An asparagine on the C-terminal helix of the small ribosomal subunit protein bS20 from Verrucomicrobiota lay at the centre of the site, offering its amide to hydrogen-bond partners amid alanines, isoleucines and charged residues. An antibody Fv was modelled against this surface. All structures and outcomes described here are computed predictions, and none was measured in the laboratory.

Target: MANTKSAAKRSRQSLARAHQNRSVRTRLRTLQKRVHSTAKPDAEQIRSLISALDKAAKRGIIHRNAADRRKARLNAFIASGGRK

Starting Fv: VH: DVQLQESGPSLVKPSQTLSLTCSVTGDSKSRGYWSWIRKFPGNRLEYMGYVNYGGYTYYNPSLKSRISITRDTSKNQYYLDLNSVTTEDTATYYCANGFLPYWGQGTLVTVSA VL: DIVLTQSPATLSVTPGNSVSLSCRASQSISIFLHWYQQKSHESPRLLIKYRKTRASGIPSRFSGSGSGTDFTLSINSVETEDFGMYFCQQNNYFEYTFGGGTKLEIK

Computed backbone of the complex, before any changes:
Amino acid sequence: MANTKSAAKRSRQSLARAHQNRSVRTRLRTLQKRVHSTAKPDAEQIRSLISALDKAAKRGIIHRNAADRRKARLNAFIASGGRK
Amino acid sequence: DVQLQESGPSLVKPSQTLSLTCSVTGDSKSRGYWSWIRKFPGNRLEYMGYVNYGGYTYYNPSLKSRISITRDTSKNQYYLDLNSVTTEDTATYYCANGFLPYWGQGTLVTVSA
Amino acid sequence: DIVLTQSPATLSVTPGNSVSLSCRASQSISIFLHWYQQKSHESPRLLIKYRKTRASGIPSRFSGSGSGTDFTLSINSVETEDFGMYFCQQNNYFEYTFGGGTKLEIK
Repeated sequence: MANTKSAAKRSRQSLARAHQNRSVRTRLRTLQKRVHSTAKPDAEQIRSLISALDKAAKRGIIHRNAADRRKARLNAFIASGGRK
Repeated sequence: DVQLQESGPSLVKPSQTLSLTCSVTGDSKSRGYWSWIRKFPGNRLEYMGYVNYGGYTYYNPSLKSRISITRDTSKNQYYLDLNSVTTEDTATYYCANGFLPYWGQGTLVTVSA
Repeated sequence: DIVLTQSPATLSVTPGNSVSLSCRASQSISIFLHWYQQKSHESPRLLIKYRKTRASGIPSRFSGSGSGTDFTLSINSVETEDFGMYFCQQNNYFEYTFGGGTKLEIK
């Protein structure tokens, strides 16, 4: 009976984490689209995206290398004046 | 390969405008921006500013009232104008291309009465 | 303004030994720290981009690490052609600044 209660608790926690992870990935895509669709993204939009990427990587939601690549591409995009 | 060459006067008098040209040759596939960087006696580097592909400029706040960076894409040339120079503007001036730049050879400009 | 502080100002080393150069940012610059080498009478050369990625043609004895505010350039088994000036540079938020440099010289 203790095994069944513990298994149910772990199942609920796993589902909550999966939902939270999907929400984080969706937010990252939204922030990135907003920055790339803006001709003159401001520093706060850029800071928010970088912070979200760092946070997601620290939590293991995206790989650290993927976060680094996205940040490097963002840096290059901003330097080019918003051209891709 | 992209090649960058700075040109302009090697001696400028105080209160005058320092004007330099960066001539670009070779493969210019690098999209981004054109910048000016200077190296003072004593090896300190200062990023002066850039103009990017879309015409957006950034100027170092310490130079903002005195600096202008412009381009002539038909000649593949980029220009630095630094107004009201003093002896403290004596430095080697580099033009650079790209966001992690490929540097020109540099030109020494001395500001002296 | 983001200030980059490099230490030491001068580093004396015998060829064959390994060294580490430090760059500290006054506030977080995430991964946006790059390393340049400048030898006498030459233009600066990019060594490491984005804290840890070697530029094309840079020997594997050069490596970089760190993030946020503390960054390190390591040179494993220094060679005679490695002597010169080393600068860190950041380009966070369109603001570009350089560190004061570290002179690497023969002991």

Heavy- and light-chain residues carry the prefixes H: and L:, and target residues carry none. Numbering is sequential along each chain. Each mutant was made from, and compared with, the current lead, initially the starting Fv.

In the starting model, that asparagine, N75, formed hydrogen bonds with L:Y50 and L:N91 and lay against L:F32. CDR-L1 covered D68 and K71, CDR-L3 reached I46, and the heavy chain touched A76, A79 and R83.

## Mutant 1

L:I31→L reduced predicted binding. The isoleucine in CDR-L1 had rested against D68 and K71, whereas the leucine mutant could not be placed reliably on the target. The two side chains are isomers, so shape may matter here more than hydrophobicity alone.

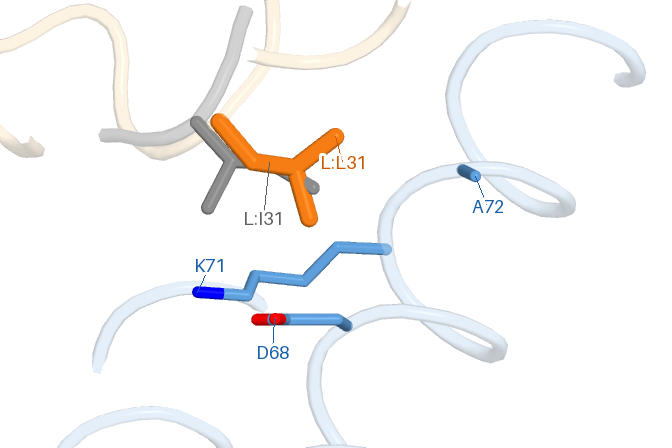
L:I31→L is overlaid on the earlier pose near D68, K71 and A72, with the old side chain gray, the new one orange and target residues blue. The close-ups each come from a single predicted structure, whose polar contacts are dashed; a bond that most other predictions lack is treated as absent in the text.

## Mutant 2

With L:S30→M + L:F32→M, predicted binding fell. L:S30 had hydrogen-bonded to K71, and L:F32 had packed against I50, K71 and N75. No dependable pose emerged. Methionine offers neither a hydroxyl nor a flat ring, and either loss could have been responsible.

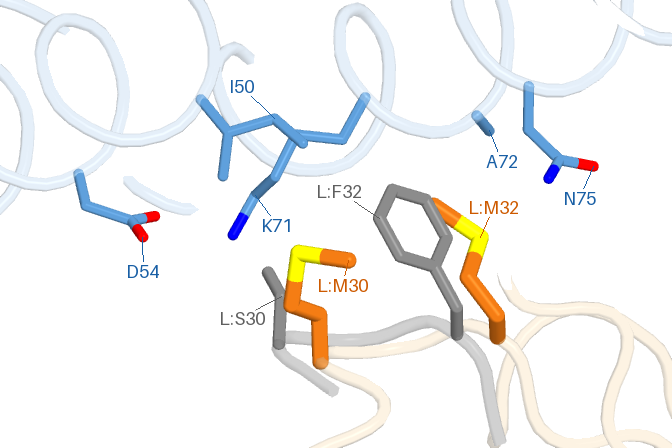
L:S30→M + L:F32→M is shown with I50, D54, K71 and N75.

## Mutant 3

Predicted binding was reduced by L:I31→D + L:Y96→D, and the binding mode became uncertain. An aspartate at L:31 would put negative charge beside D68, where isoleucine had supplied nonpolar packing. L:Y96 in CDR-L3 had no stable target contact, although its replacement may have contributed indirectly.

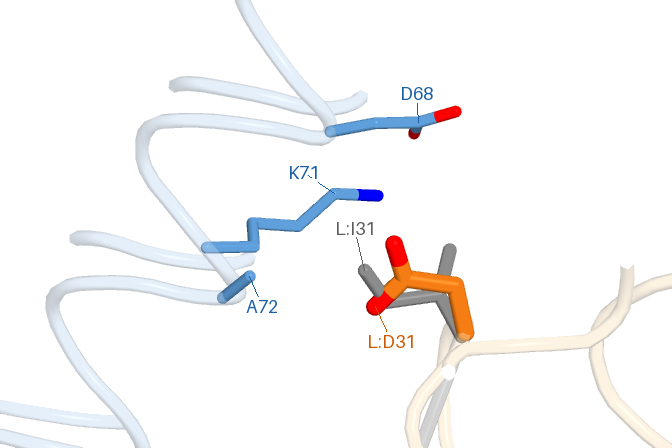
L:I31→D is superimposed on the earlier pose beside D68, K71 and A72.

## Mutant 4

L:F32→Y left predicted binding essentially unchanged. The ring kept its contacts with I50, K71 and N75 and added a hydrogen bond to the K71 backbone, while L:F94 gained contact with A43. The hydroxyl was evidently tolerated without clear benefit, and phenylalanine was retained.

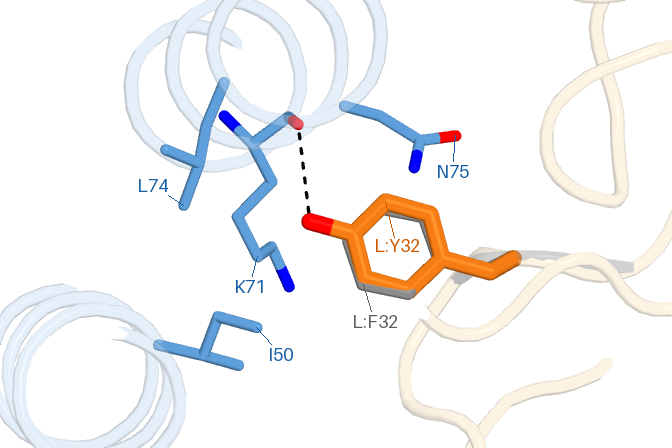
L:F32→Y is shown among I50, K71, L74 and N75.

## Mutant 5

After H:F99→R, predicted binding was about the same. The CDR-H3 phenylalanine had lain against A76 and A79, while arginine made no persistent contact. This small hydrophobic contact therefore seemed to contribute little. The substitution was not kept.

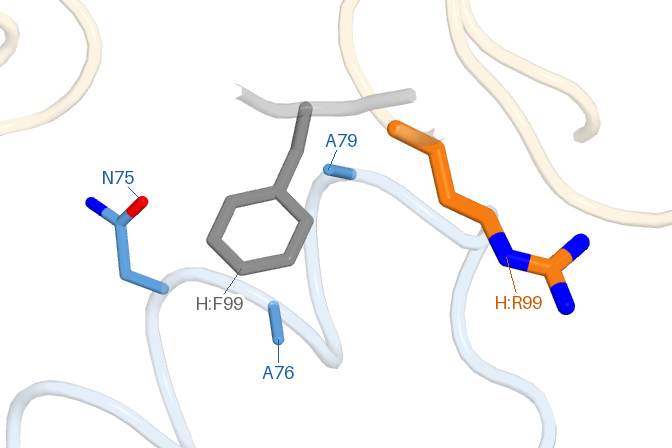
H:F99→R is shown near N75, A76 and A79.

## Mutant 6

H:G32→L + L:N91→D lowered predicted binding. The CDR-H1 glycine had only grazed A79 and S80, whereas L:N91 in CDR-L3 had bonded to N75 through both backbone and side chain. The mutant's position could not be resolved. Leucine may have crowded the loop, or aspartate, lacking a side-chain hydrogen-bond donor, may have suited N75 poorly.

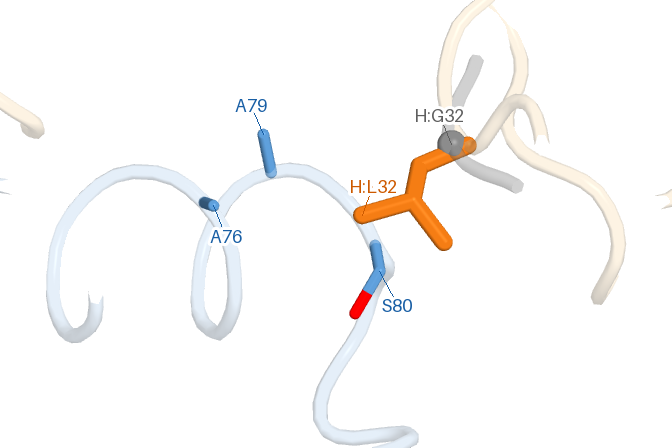
H:G32→L is overlaid on the earlier pose next to A76, A79 and S80.

## Mutant 7

For L:F32→W + L:Y96→W, predicted binding declined, and no trustworthy complex was obtained. One substitution enlarged the ring facing I50, K71 and N75, and the other enlarged a residue without regular target contact. Added bulk was a plausible cause but could not be assigned to either position.

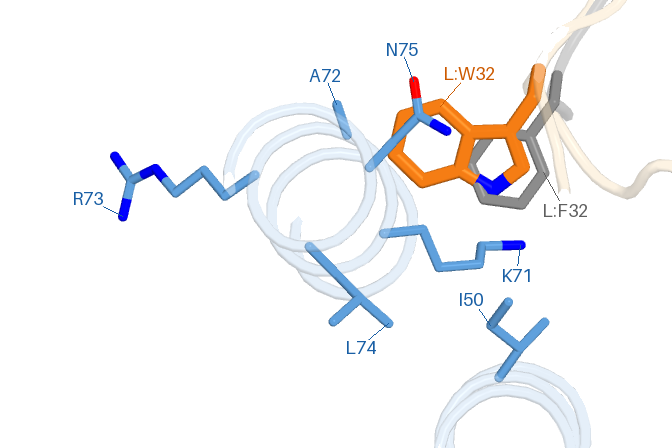
L:F32→W is placed on the earlier pose near I50, K71, A72 and N75.

## Mutant 8

L:I31→W also reduced predicted binding. The isoleucine's packing on D68 and K71 gave way to an undefined binding mode. Leucine and tryptophan had now each fared worse as single substitutions, suggesting a preference for a compact, β-branched side chain against this part of the helix.

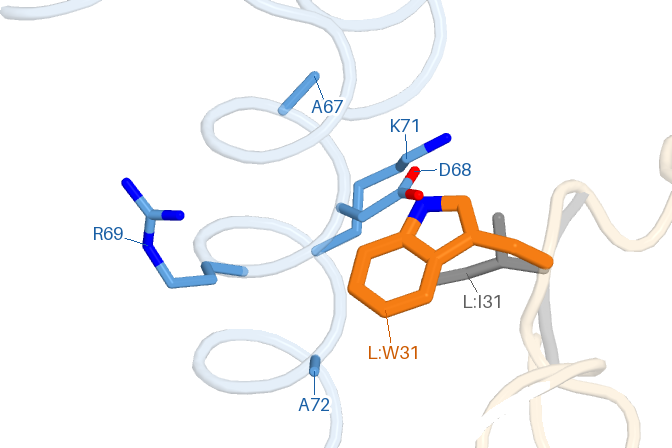
L:I31→W is superimposed on the earlier pose by D68, K71 and A72.

## Mutant 9

The pair L:F32→I + L:Y50→V gave reduced predicted binding. Both original rings had flanked N75, and L:Y50 in CDR-L2 had also packed on A72 and hydrogen-bonded to N75 and the A72 backbone. The mutant lacked a reliable pose. Smaller aliphatic side chains probably covered the helix less well, and valine cannot replace the hydroxyl.

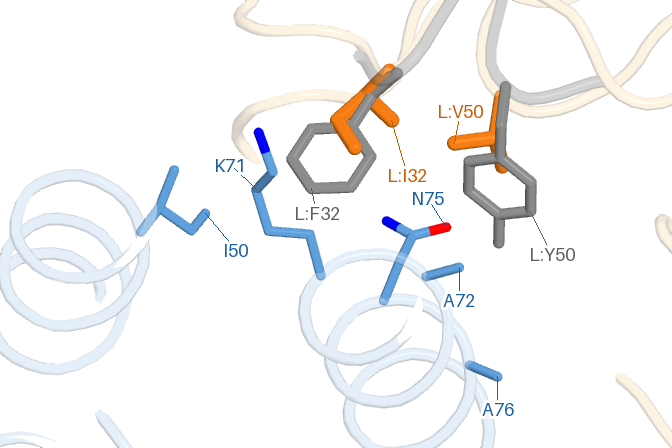
L:F32→I + L:Y50→V is overlaid on the earlier pose with I50, K71, A72 and N75.

## Mutant 10

L:R51→Y + L:N91→V improved predicted binding. The CDR-L2 arginine had formed a salt bridge with D68 but also lay close to the positive charge of R64. Tyrosine packed on D68 and hydrogen-bonded to it without that repulsion. L:V91 kept the backbone bond to N75 but lost the side-chain bond. Elsewhere, L:K52 bonded to N65, and H:N52 gained packing and a hydrogen bond to the backbone at A79.

Relief of the charge conflict was a plausible explanation, although neither substitution was tested alone. This mutant became the current lead.

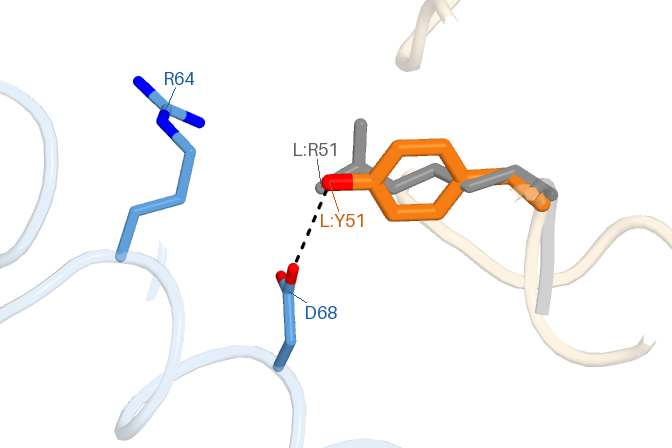
L:R51→Y is shown with R64 and D68.

## Mutant 11

H:R31→A + H:F99→L made no appreciable difference to predicted binding. The marginal contacts of H:R31 in CDR-H1 with S80 and R83 disappeared, and H:L99 touched A76 but no longer A79. As with arginine, H:99 appeared tolerant of replacement. The current lead was kept.

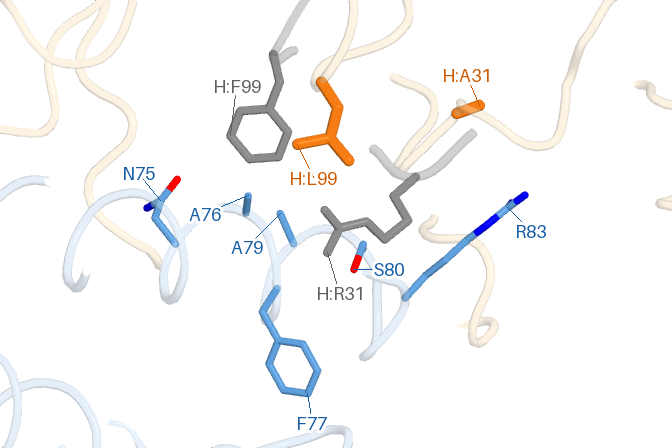
H:R31→A + H:F99→L is shown near A76, A79, S80 and R83.

## Mutant 12

Predicted binding was greatly reduced by L:F94→L. In the current lead, this CDR-L3 ring lay against A43, I46 and R47. Leucine kept the first two contacts but lost R47, and the pose shifted. H:N52 lost its interactions with A79 and S80, while H:Y33 gained contact with I78, and L:S30 and L:F32 with D68. The broad aromatic ring may therefore have helped set the orientation of the whole Fv.

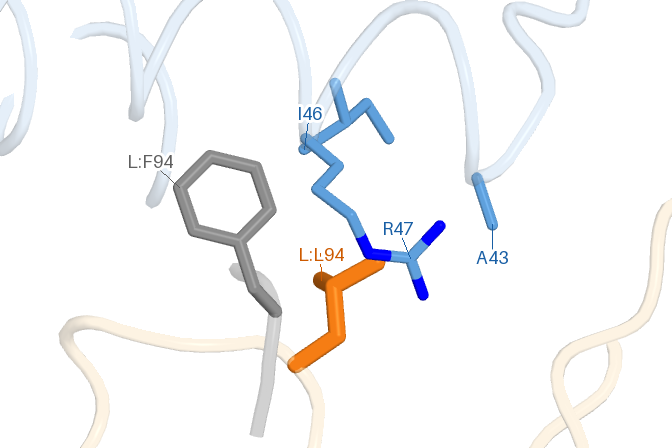
L:F94→L is shown at A43, I46 and R47, with the old binder laid onto the new pose.

## Mutant 13

L:Y50→D reduced predicted binding. Tyrosine had packed against A72 and N75 and hydrogen-bonded to the latter, whereas aspartate scarcely reached either. Neighbouring L:Y51 also lost its packing on D68. A short, charged side chain appeared to be a poor match for this uncharged patch.

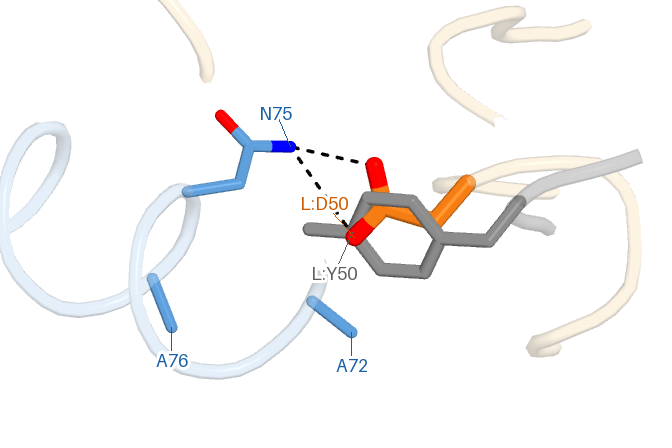
L:Y50→D is shown facing A72, N75 and A76.

## Mutant 14

With L:Y50→K + L:F94→I, predicted binding dropped sharply, and the Fv could not be positioned with confidence. The substitutions removed the ring on A72 and N75 and the ring on A43, I46 and R47. Each position had been sensitive when altered alone, so both may have contributed.

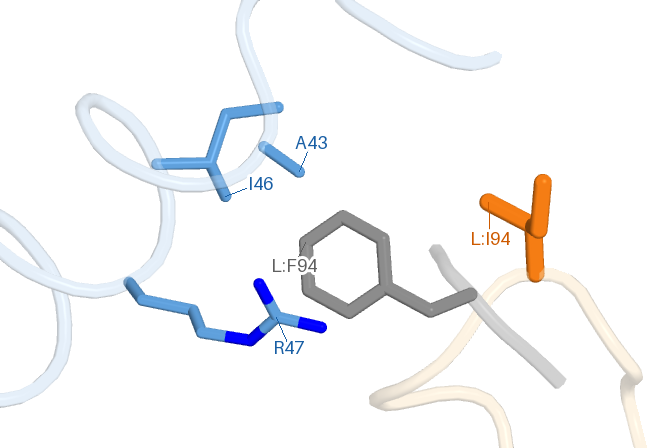
L:F94→I is overlaid on the earlier pose beside A43, I46 and R47.

## Mutant 15

Predicted binding was improved by L:S30→N + L:V91→N. In the current lead, L:S30 hydrogen-bonded to D54 and K71, and asparagine kept both bonds while adding packing against K71. The return to asparagine at L:91 restored the side-chain bond to N75. An amide can both donate and accept hydrogen bonds, which suits either site, but the two contributions were not separated. The mutant became the current lead, with L:Y51 carried forward.

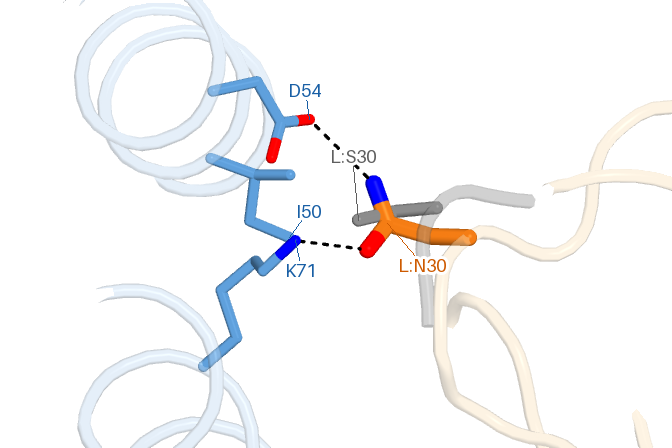
L:S30→N is shown with I50, D54 and K71.

## Mutant 16

H:Y56→N + L:F32→W weakened predicted binding. The CDR-H2 tyrosine had packed against K40, which asparagine only brushed. L:W32 kept the contacts with I50, K71 and N75 and bonded to the K71 backbone, and L:Y51 gained a bond to R64, but L:F94 lost contact with I46. The packing lost at K40 and I46 may have outweighed the new hydrogen bonds, although neither substitution could be singled out.

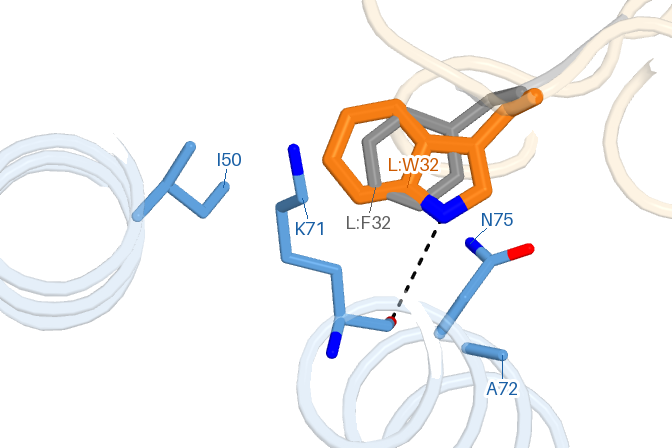
L:F32→W is shown among I50, K71, A72 and N75.

## Mutant 17

Following H:S30→T, predicted binding was effectively unchanged. Neither residue made lasting contact with the target from this CDR-H1 position. L:Y50 regained its bond to the A72 backbone without evident benefit, and the substitution was not adopted.

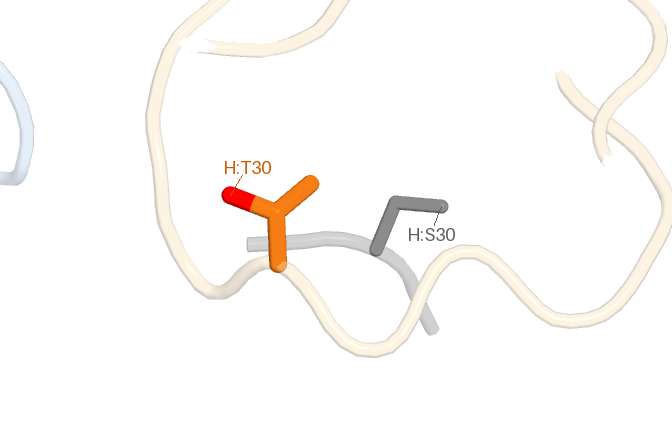
H:S30→T is shown, with no target residue close enough to be drawn.

## Mutant 18

H:G54→N improved predicted binding. The CDR-H2 glycine had made only glancing contact with S80, whereas asparagine packed against G81 and hydrogen-bonded to its backbone, just beyond the end of the helix. L:Y50 again bonded to the A72 backbone. Because that bond had brought no clear gain in mutant 17, the G81 contact was the likelier explanation. The substitution was kept.

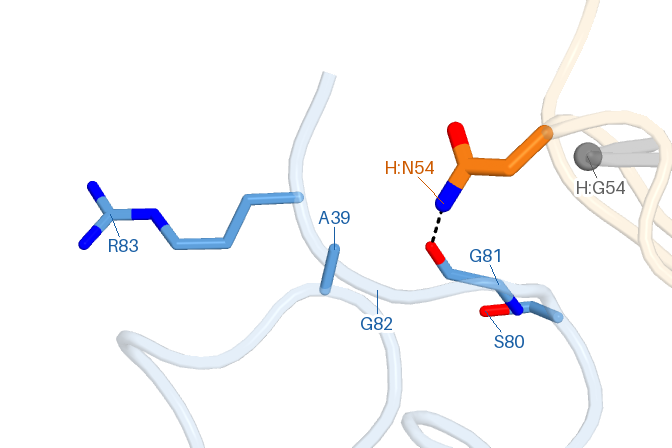
H:G54→N is shown near S80, G81, G82 and R83.

## Resulting design

Mutant 18 was the best design overall and differed from the start by H:G54→N + L:S30→N + L:R51→Y. Its predicted binding was greatly improved over the starting Fv, and its interface was modelled with moderate confidence.

Final Fv: VH: DVQLQESGPSLVKPSQTLSLTCSVTGDSKSRGYWSWIRKFPGNRLEYMGYVNYNGYTYYNPSLKSRISITRDTSKNQYYLDLNSVTTEDTATYYCANGFLPYWGQGTLVTVSA VL: DIVLTQSPATLSVTPGNSVSLSCRASQSINIFLHWYQQKSHESPRLLIKYYKTRASGIPSRFSGSGSGTDFTLSINSVETEDFGMYFCQQNNYFEYTFGGGTKLEIK

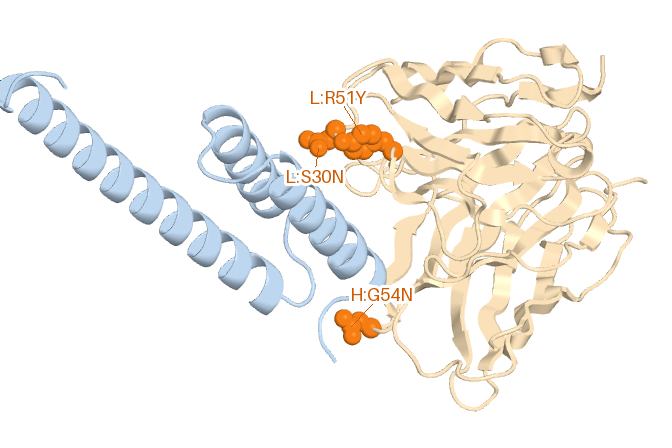
The whole final complex is shown with the target pale blue, the binder pale orange and side chains that differ from the start as orange spheres.

## What the predictions favored

The light chain carried most of the interface. Along the helix from D68 to N75, the predictions favored isoleucine at L:31, phenylalanine or tyrosine at L:32, and tyrosine at L:50. Near I46 they favored phenylalanine at L:94, beside L:Y93. The improved designs had a neutral tyrosine at L:51, which engaged D68 without opposing R64, while L:K52 supplied a salt bridge to D68 in the final model.

Asparagine suited three polar sites: L:30 at D54 and K71, L:91 at N75, and H:54 at the G81 backbone. Only the last was supported by a single substitution. H:Y56 packed on K40, whereas H:30, H:31 and H:99 tolerated the changes tried.

The predictions argued against leucine or tryptophan at L:31 and against removing the rings at L:50 and L:94. Less directly, they disfavored tryptophan or nonaromatic residues at L:32, negative charge beside D68 and positive charge beside R64. Overall, they favored well-fitted aromatic packing on the helices, bordered by neutral hydrogen-bonding side chains.